Changing a minibinder against a MazG-like protein

The target is a MazG-like nucleotide pyrophosphohydrolase family protein from Natranaerovirga, or one domain of it: MSFFEEELDITKKIKVIEKLKSSMLSQIAYLYSNMAEEDSNTDETYLDILSDVLILTYLLSNKLGAANEALDIKVINKLKVEMLNNNEWQKEMSELQRHLLKSRNLHKG

The starting binder has 93 residues: MSSKKILKALFKAVSDILQELVDAFSDPDGPDAERIEELMEELEEAEDKIYKVAKEAAGDEEEDEEEEEEVEIALLILMIMKAVISILRLPIQ

A model of the two together, with the target as the first chain:
């Protein structure tokens, strides 16, 4: 990845952000297209698509000025708030929060 | 028409709307903001329809095991789409 120049850097940054948004939309469209079909290999396909969306989310977050750790912390805090609101996804959100906190501990260790 | 067939038709409609959004953002003359807003409204309407159909099908879950799995997946995916729509409405720096 080369460094960006002054005005060219700003133009390329905006273009990259729009490309990341477009790529994310394409993955979600692909997800819905797979759900519309009768293909039985949906579990692995869903994981591929969701992992791509996750990657694109972090890349987009970085281009918008937030570091990966800042996004992780934000997700962890939102999960905490959602669990207090008696959300019907409380078990799944608790498991996700524990997973994210465990991953941070491994990074520090 | 069964809930499974209705949901699959709605999934196709959402896929088509999302592909049109991809095209609108990739326009060489720059994003067409009016078109994008129109498509976002269509997307929200389609997602509302999916939610209603999936919720009704879940209440009548003895129809088909495959239909029940499709309903559960559709409900989970709707959470992702709400986040995507929120991201798309954020202004770009």
């Amino acid at each position: 990845m080369s460094f960006f120049e002054e005005e060219l850097d700003i133009t390329k940054k905006i273009k990259v952000i729009e490309k990341l948004k477009s790529s994310m939309l394409s993955q979600i469209a692909y997800l819905y297209s797979n759900m519309a079909e009768e293909d039985s290999n949906t579990d692995e396909t869903y994981l591929d698509i969701l992992s791509d969306v996750l990657i694109l989310t972090y890349l987009l977050s970085n281009k918008l000025g937030a570091a990966n750790e800042a996004l992780d912390i934000k997700v962890i805090n939102k999960l905490k708030v959602e669990m207090l609101n008696n959300n019907e996804w409380q078990k799944e959100m608790s498991e996700l929060q524990r997973h994210l906190l465990k991953s941070r501990n491994l990074h520090k260790g | 028409m069964s809930s499974k067939k209705i949901l699959k038709a709605l999934f196709k409609a959402v896929s088509d709307i999302l592909q049109e959004l991809v095209d609108a953002f990739s326009d060489p003359d720059g994003p067409d903001a009016e078109r994008i807003e129109e498509l976002m409204e269509e997307l929200e309407e389609a997602e509302d329809k999916i939610y209603k159909v999936a919720k009704e099908a879940a209440g009548d879950e003895e129809e088909d095991e495959e239909e029940e799995e499709e309903v559960e997946i559709a409900l989970l995916i709707l959470m992702i789409m709400k986040a995507v729509i929120s991201i798309l409405r954020l202004p770009i720096q």

The binder's first and third helices lie against a mostly helical site, where target Leu25, Ile28, Tyr32 and Met35 form a largely hydrophobic strip between Lys21 and the acidic Glu38 and Asp39. All structures and binding outcomes here are computed, not measured. Each mutant changes the running best binder, and its changes carry forward only if it takes over that role.

1. Problem: Binder Leu18 touches target Ile28 and Ala29, and binder Val84 touches the same Ile28. Is L18I+V84I predicted to bind worse than the starting design? Solution: No, about equally. Ile18 meets target Leu25, Ala29 and Tyr32, while Ile84 keeps its partner, suggesting an even trade in hydrophobic packing.

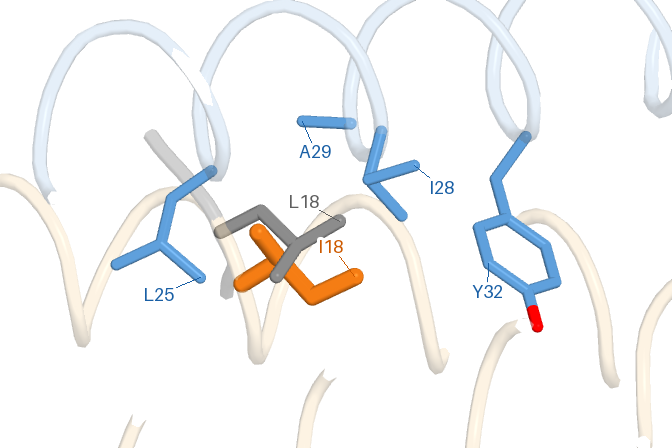
L18I with target Leu25, Ile28, Ala29 and Tyr32; close-ups show old side chains gray, new ones orange and target residues blue. These views use one predicted model apiece and draw its polar contacts as dashes; the text goes by what most predictions agree on, which may be fewer bonds.

2. Problem: Binder Val22, on helix 1, contacts target Leu25; Leu76, on helix 3, contacts target Trp89. Is V22A+L76A a stronger predicted binder? Solution: Yes, and it becomes the running best. Both contacts survive, and Ala22 adds target Ser22 and Ser26, its backbone hydrogen-bonding to Ser22. Smaller side chains may let the helices settle closer, though neither change is isolated.

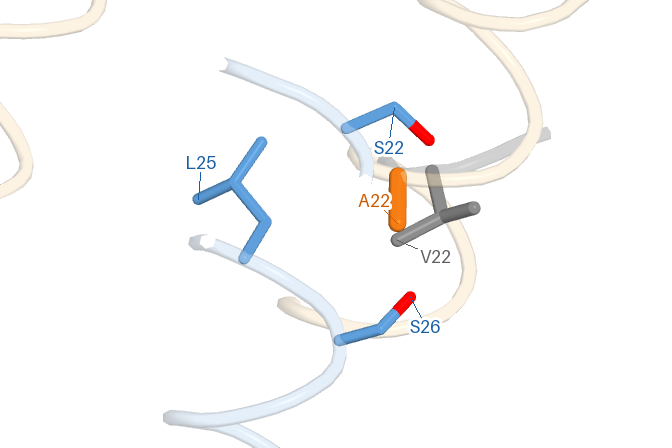
V22A with target Ser22, Leu25 and Ser26.

3. Problem: Binder Ile80 grazes target Ile28 and Leu31, while loop residue Pro91 has no steady partner. How does I80R+P91K rate? Solution: Harmful, by prediction. The binder shifts, Arg80 forms a salt bridge with target Glu82, and Lys91 stays unengaged. A charge may sit poorly beside the hydrophobic strip.

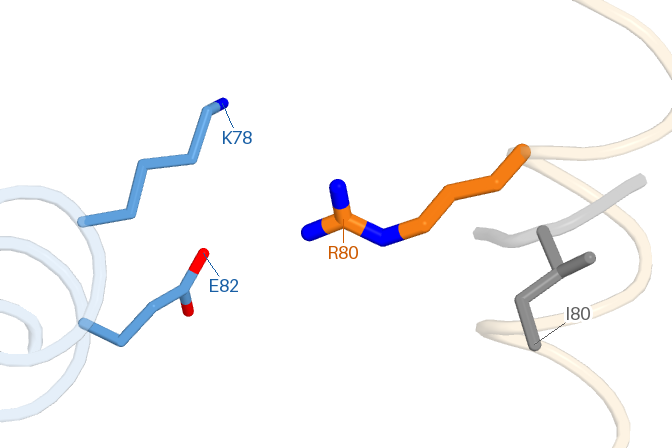
I80R with target Lys78 and Glu82, the old binder overlaid on the new pose.

4. Problem: Binder Val14 and Ser15 lean on target Tyr32; the serine also touches target Ser33 and Ala29, hydrogen-bonding to the latter's backbone. Does V14L+S15F sacrifice binding strength? Solution: Yes, predicted strength falls sharply. The binder cannot be placed reliably, so crowding at this snug spot is only a guess.

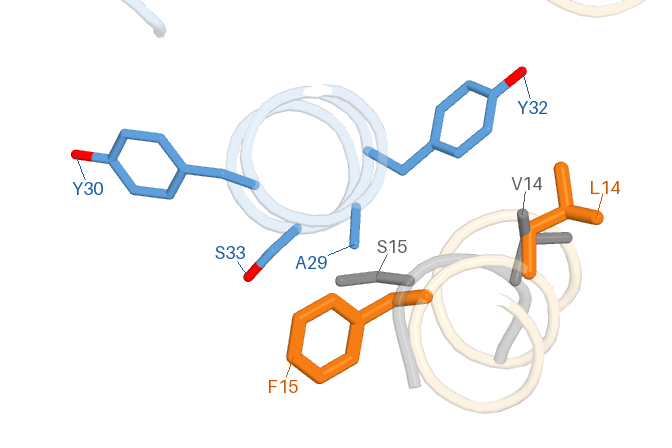
V14L+S15F with target Ala29, Tyr30, Tyr32 and Ser33.

5. Problem: Binder Lys8 touches target Ala36 and hydrogen-bonds to target Met35's backbone; loop residue Leu90 meets target Leu64. Is K8Y+L90W a help, a hindrance or neither? Solution: A predicted hindrance. Trp90 keeps its partner, but Tyr8 exchanges both contacts for packing against target Glu38. Losing the hydrogen bond, or a positive charge near acidic residues, may matter.

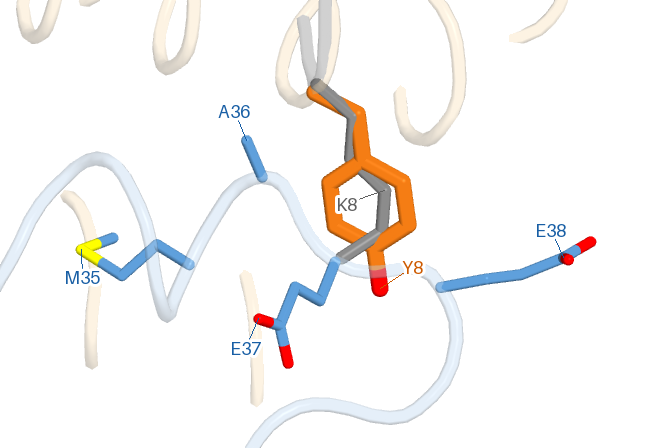
K8Y with target Met35, Ala36, Glu37 and Glu38.

6. Problem: On helix 3, binder Leu75 brushes target Glu88 and Ile87 contacts target Met24. How does L75M+I87L compare with the running best? Solution: It is expected to match it. Met75 has no lasting contact, and Leu87 adds target Leu60 without evident benefit.

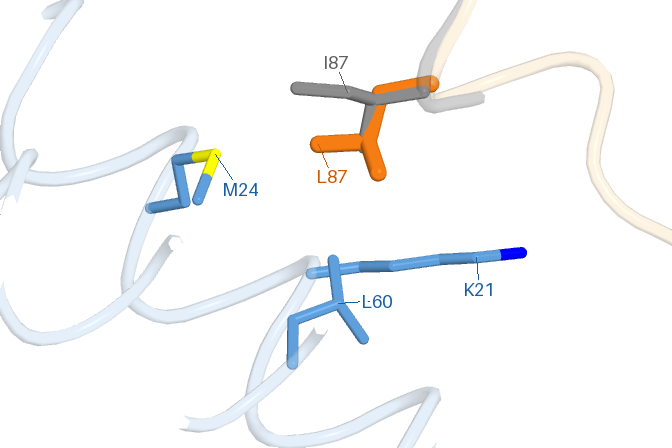
I87L with target Lys21, Met24 and Leu60.

7. Problem: Binder Phe11 covers target Tyr32, Met35 and Ala36, while Ala22 nestles against target Ser22, Leu25 and Ser26. Is F11L+A22Y predicted to bind worse? Solution: Yes, far worse, with no dependable placement. Lost aromatic packing at 11 or excess bulk at 22 could be responsible.

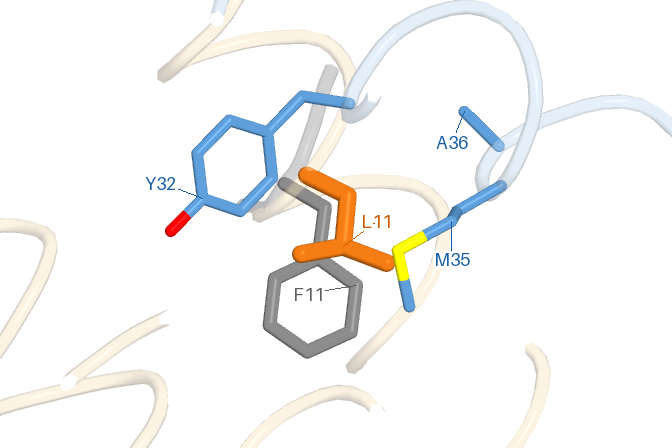
F11L with target Tyr32, Met35 and Ala36.

8. Problem: Binder Lys8 engages target Met35 and Ala36, and Ile77 rests on target Tyr32 and Met35. Is K8R+I77L a stronger predicted binder? Solution: Yes, giving a new running best. Arg8 touches target Ala36 and Glu38 and hydrogen-bonds to target Glu37's backbone; Leu77 adds target Leu31. Arginine's reach, leucine's different branching, or both may improve the fit.

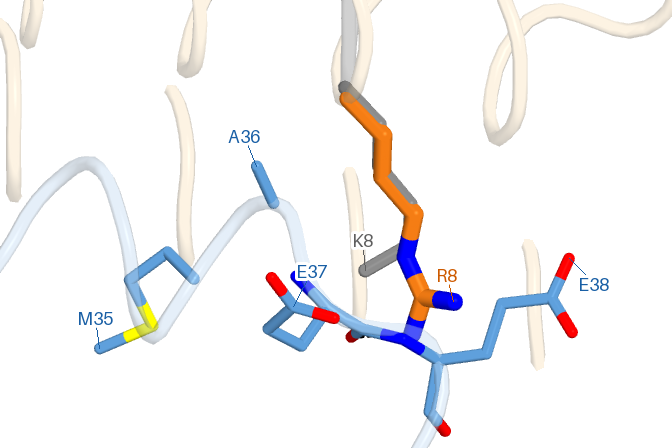
K8R with target Met35, Ala36, Glu37 and Glu38.

9. Problem: Binder Lys12 skims target Ala36, and Ala22 meets target Ser22, Leu25 and Ser26. How does K12W+A22H rate? Solution: Harmful, as modelled. Trp12 spreads over target Ser33, Ala36 and Glu37, while His22 hydrogen-bonds to target Ser22 but leaves target Leu25. The added contacts may not repay disturbed packing around position 22.

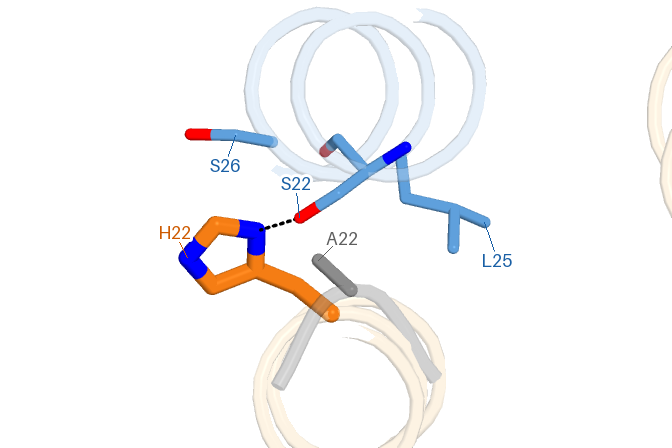
A22H with target Ser22, Leu25 and Ser26.

10. Problem: From different helices, binder Phe11 and Leu77 converge on target Tyr32 and Met35. Does F11V+L77V sacrifice binding strength? Solution: Yes, the predicted loss is large. Both valines lose target Met35, and Val77 also loses target Leu31. Valine is probably too short at one or both positions.

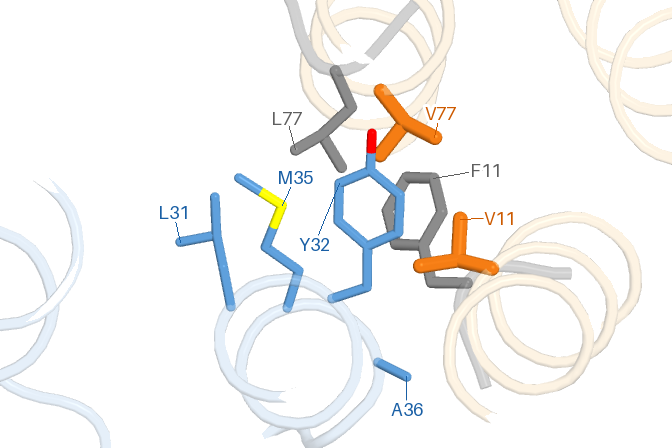
F11V+L77V with target Leu31, Tyr32, Met35 and Ala36.

11. Problem: Binder Leu88 touches target Leu25, and Leu90's backbone hydrogen-bonds to target Lys21. Does L88I+L90I help, hinder or neither? Solution: It is predicted to help and becomes the running best. Those contacts remain, Ile88 adds its own backbone bond to target Lys21, and Ile90 meets target Leu64. Branching nearer the backbone may position the helix end and loop better.

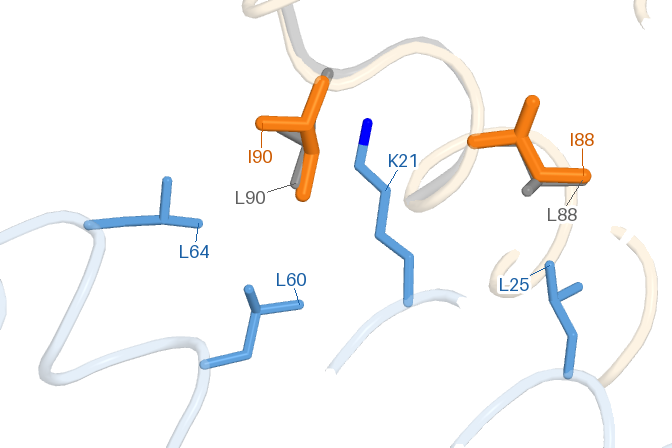
L88I+L90I with target Lys21, Leu25, Leu60 and Leu64.

12. Problem: Binder Val14 contacts target Tyr32, while Gln19 grazes target Ser26 and Ala29. How does V14T+Q19N compare with the running best? Solution: The two are predicted to be level. Both positions keep their contacts, plausibly because threonine mimics valine's shape and asparagine retains the amide.

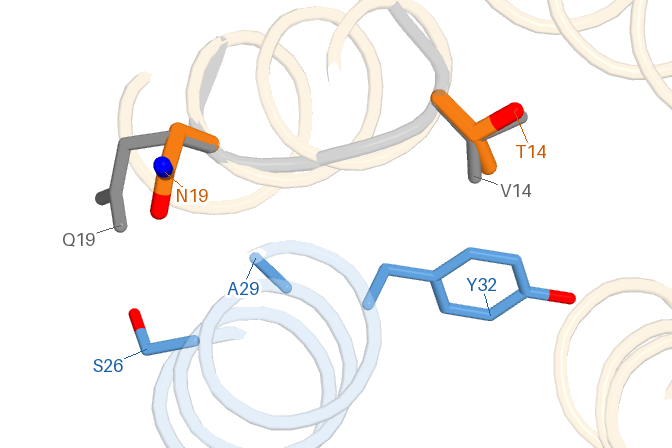
V14T+Q19N with target Ser26, Ala29 and Tyr32.

13. Problem: Binder Ser26 and Ala76 lightly touch target Ser22 and Trp89, respectively. Is S26M+A76R predicted to bind worse? Solution: Yes. Met26 lies against target Lys19 and Ser22, and Arg76 against target Trp89, but binder Ala22, Phe25 and Pro28 each lose a contact. The longer side chains may prop the surfaces apart.

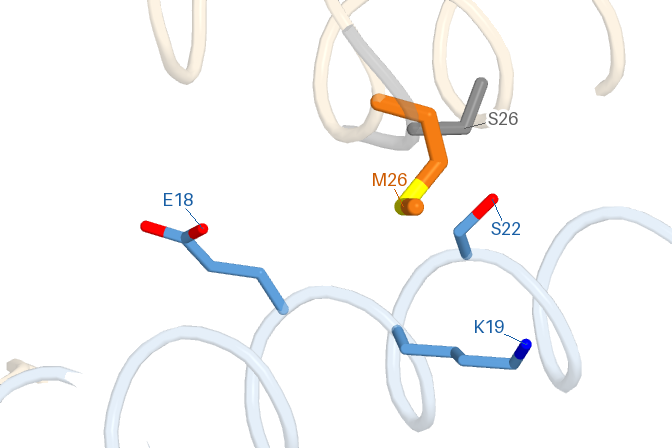
S26M with target Glu18, Lys19 and Ser22.

14. Problem: Binder Ser15 hydrogen-bonds to target Ala29's backbone, and Met81 rests on target Tyr32. Is S15A+M81L a stronger predicted binder? Solution: No, equivalent. Ala15 loses the bond but still fits against target Ala29, Tyr32 and Ser33; Leu81 only grazes that tyrosine. Small size seems more important than the hydroxyl at 15.

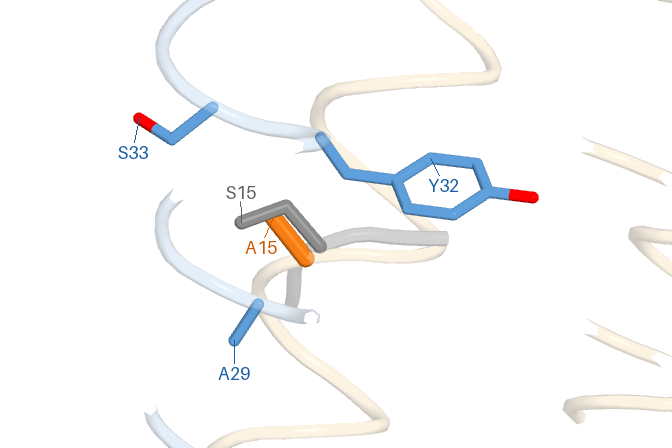
S15A with target Ala29, Tyr32 and Ser33.

15. Problem: Binder Glu70 brushes target Met35, and terminal Gln93 has no steady partner. How does E70V+Q93N rate? Solution: Neutral, by prediction. Val70 makes no lasting contact and Asn93 only skims target Lys13, so both positions look peripheral.

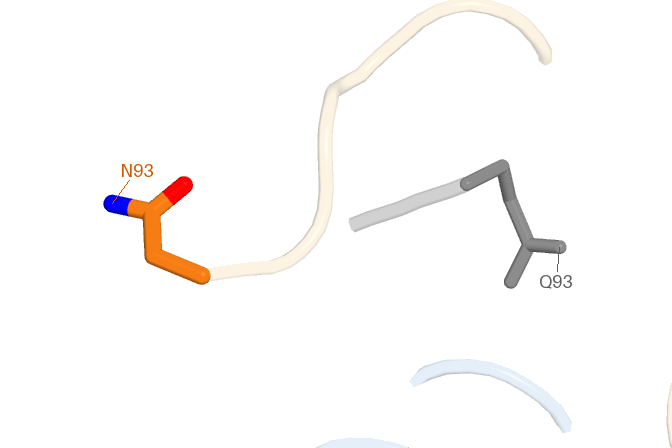
Q93N, the old binder overlaid on the new pose, with no target residue near enough to draw.

16. Problem: Binder Val14 touches target Tyr32, while Glu69 has no regular target contact. Does V14T+E69R sacrifice binding strength? Solution: No, predicted strength is preserved. Thr14 keeps the tyrosine contact, and the reversed charge at 69 apparently lies outside the interface.

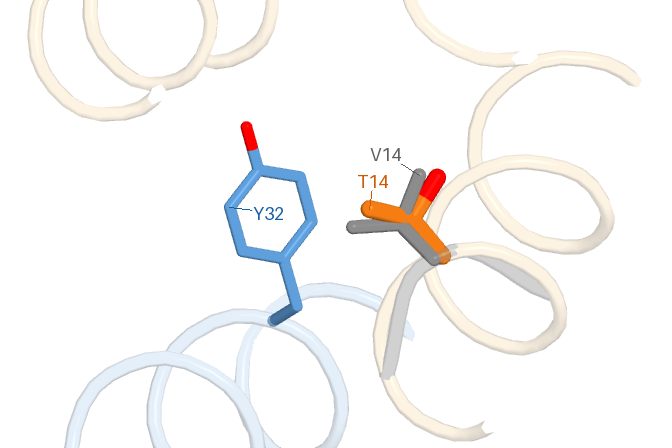
V14T with target Tyr32.

17. Problem: Binder Ile73 contacts target Met35, and Ile90 engages target Lys21 and Leu64. Is I73E+I90K a help, a hindrance or neither? Solution: A severe predicted hindrance. Glu73 keeps its partner, but Lys90 leaves target Leu64, and binder positions 88 and 90 lose their backbone bonds to target Lys21. Charges probably suit these hydrophobic contacts poorly, and the two lysines may repel.

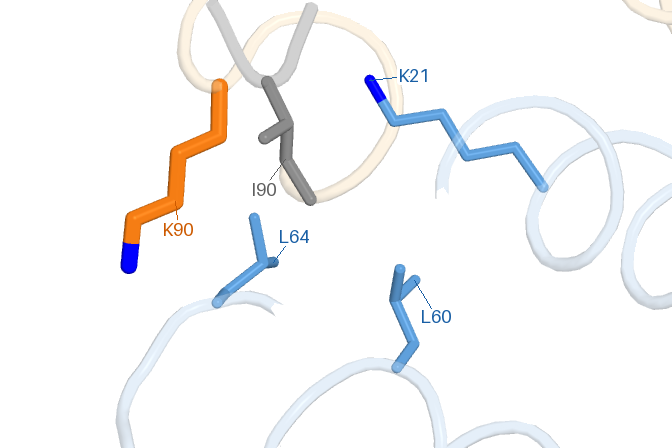
I90K with target Lys21, Leu60 and Leu64.

18. Problem: Binder Lys12 grazes target Ala36, and Glu20 lacks a steady partner. How does K12R+E20Q compare with the running best? Solution: It is expected to match it. Gln20 stays unengaged, while Arg12 packs against target Ala36 and hydrogen-bonds to its backbone. The contacts do not explain why this brings no gain.

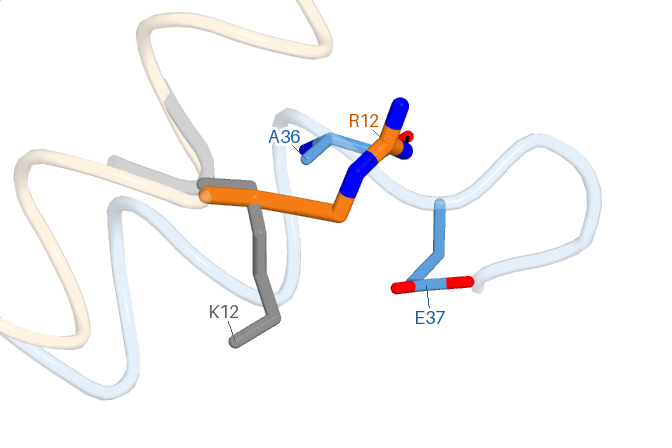
K12R with target Ala36 and Glu37.

19. Problem: Binder Ser15 meets target Ala29, Tyr32 and Ser33, and Met81 shares that tyrosine. Is S15A+M81A predicted to bind worse? Solution: No, about equally. Ala15 keeps the packing without the hydrogen bond, and Ala81 hardly reaches the tyrosine, suggesting that methionine is dispensable here.

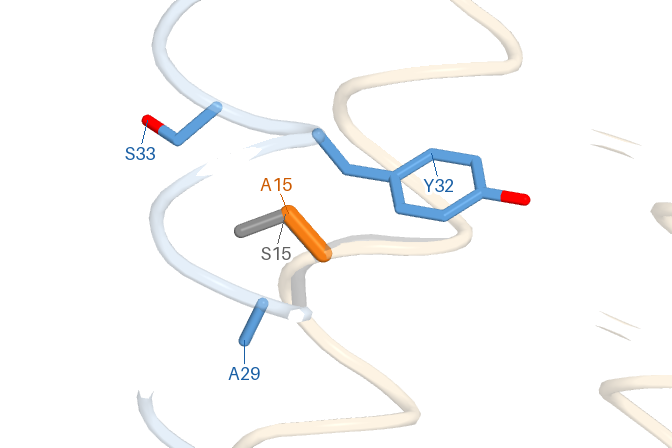
S15A with target Ala29, Tyr32 and Ser33.

The overall best is mutant 11, carrying K8R+V22A+L76A+I77L+L88I+L90I, with a confidently modelled interface and far better predicted binding than the start: MSSKKILRALFKAVSDILQELADAFSDPDGPDAERIEELMEELEEAEDKIYKVAKEAAGDEEEDEEEEEEVEIALALLMIMKAVISIIRIPIQ

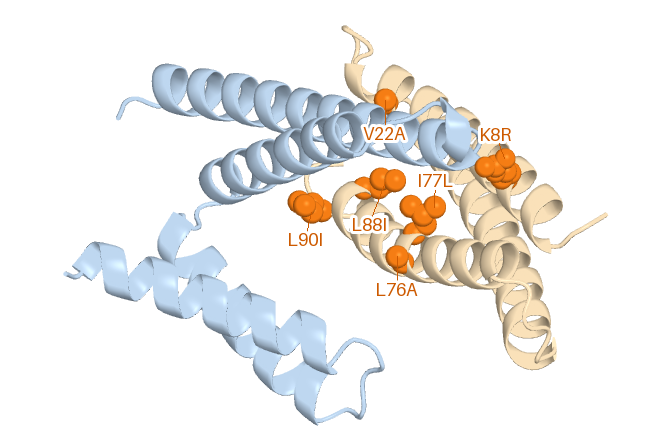
The final complex, target pale blue and binder pale orange, with side chains that differ from the start as orange spheres.

What does this target want? Because the changes come in pairs, preferences at single positions are inferences. The predictions favor substantial hydrophobic side chains around target Tyr32 and Met35, supplied by binder Phe11, Ile73 and Leu77, with binder Leu18, Phe25, Ile80 and Val84 covering the rest of the strip. At one end they favor binder Arg8, which forms salt bridges with target Glu38 and Asp39 in the final model. At the other they favor binder Ile88 and Ile90, whose backbones hold target Lys21.

The predictions also favor small residues at binder positions 15, 22 and 76, while tolerating threonine at 14 and leucine or alanine at 81. They argue against bulk at those small positions, shrinking 11 and 77, and placing charges at 73, 80 or 90.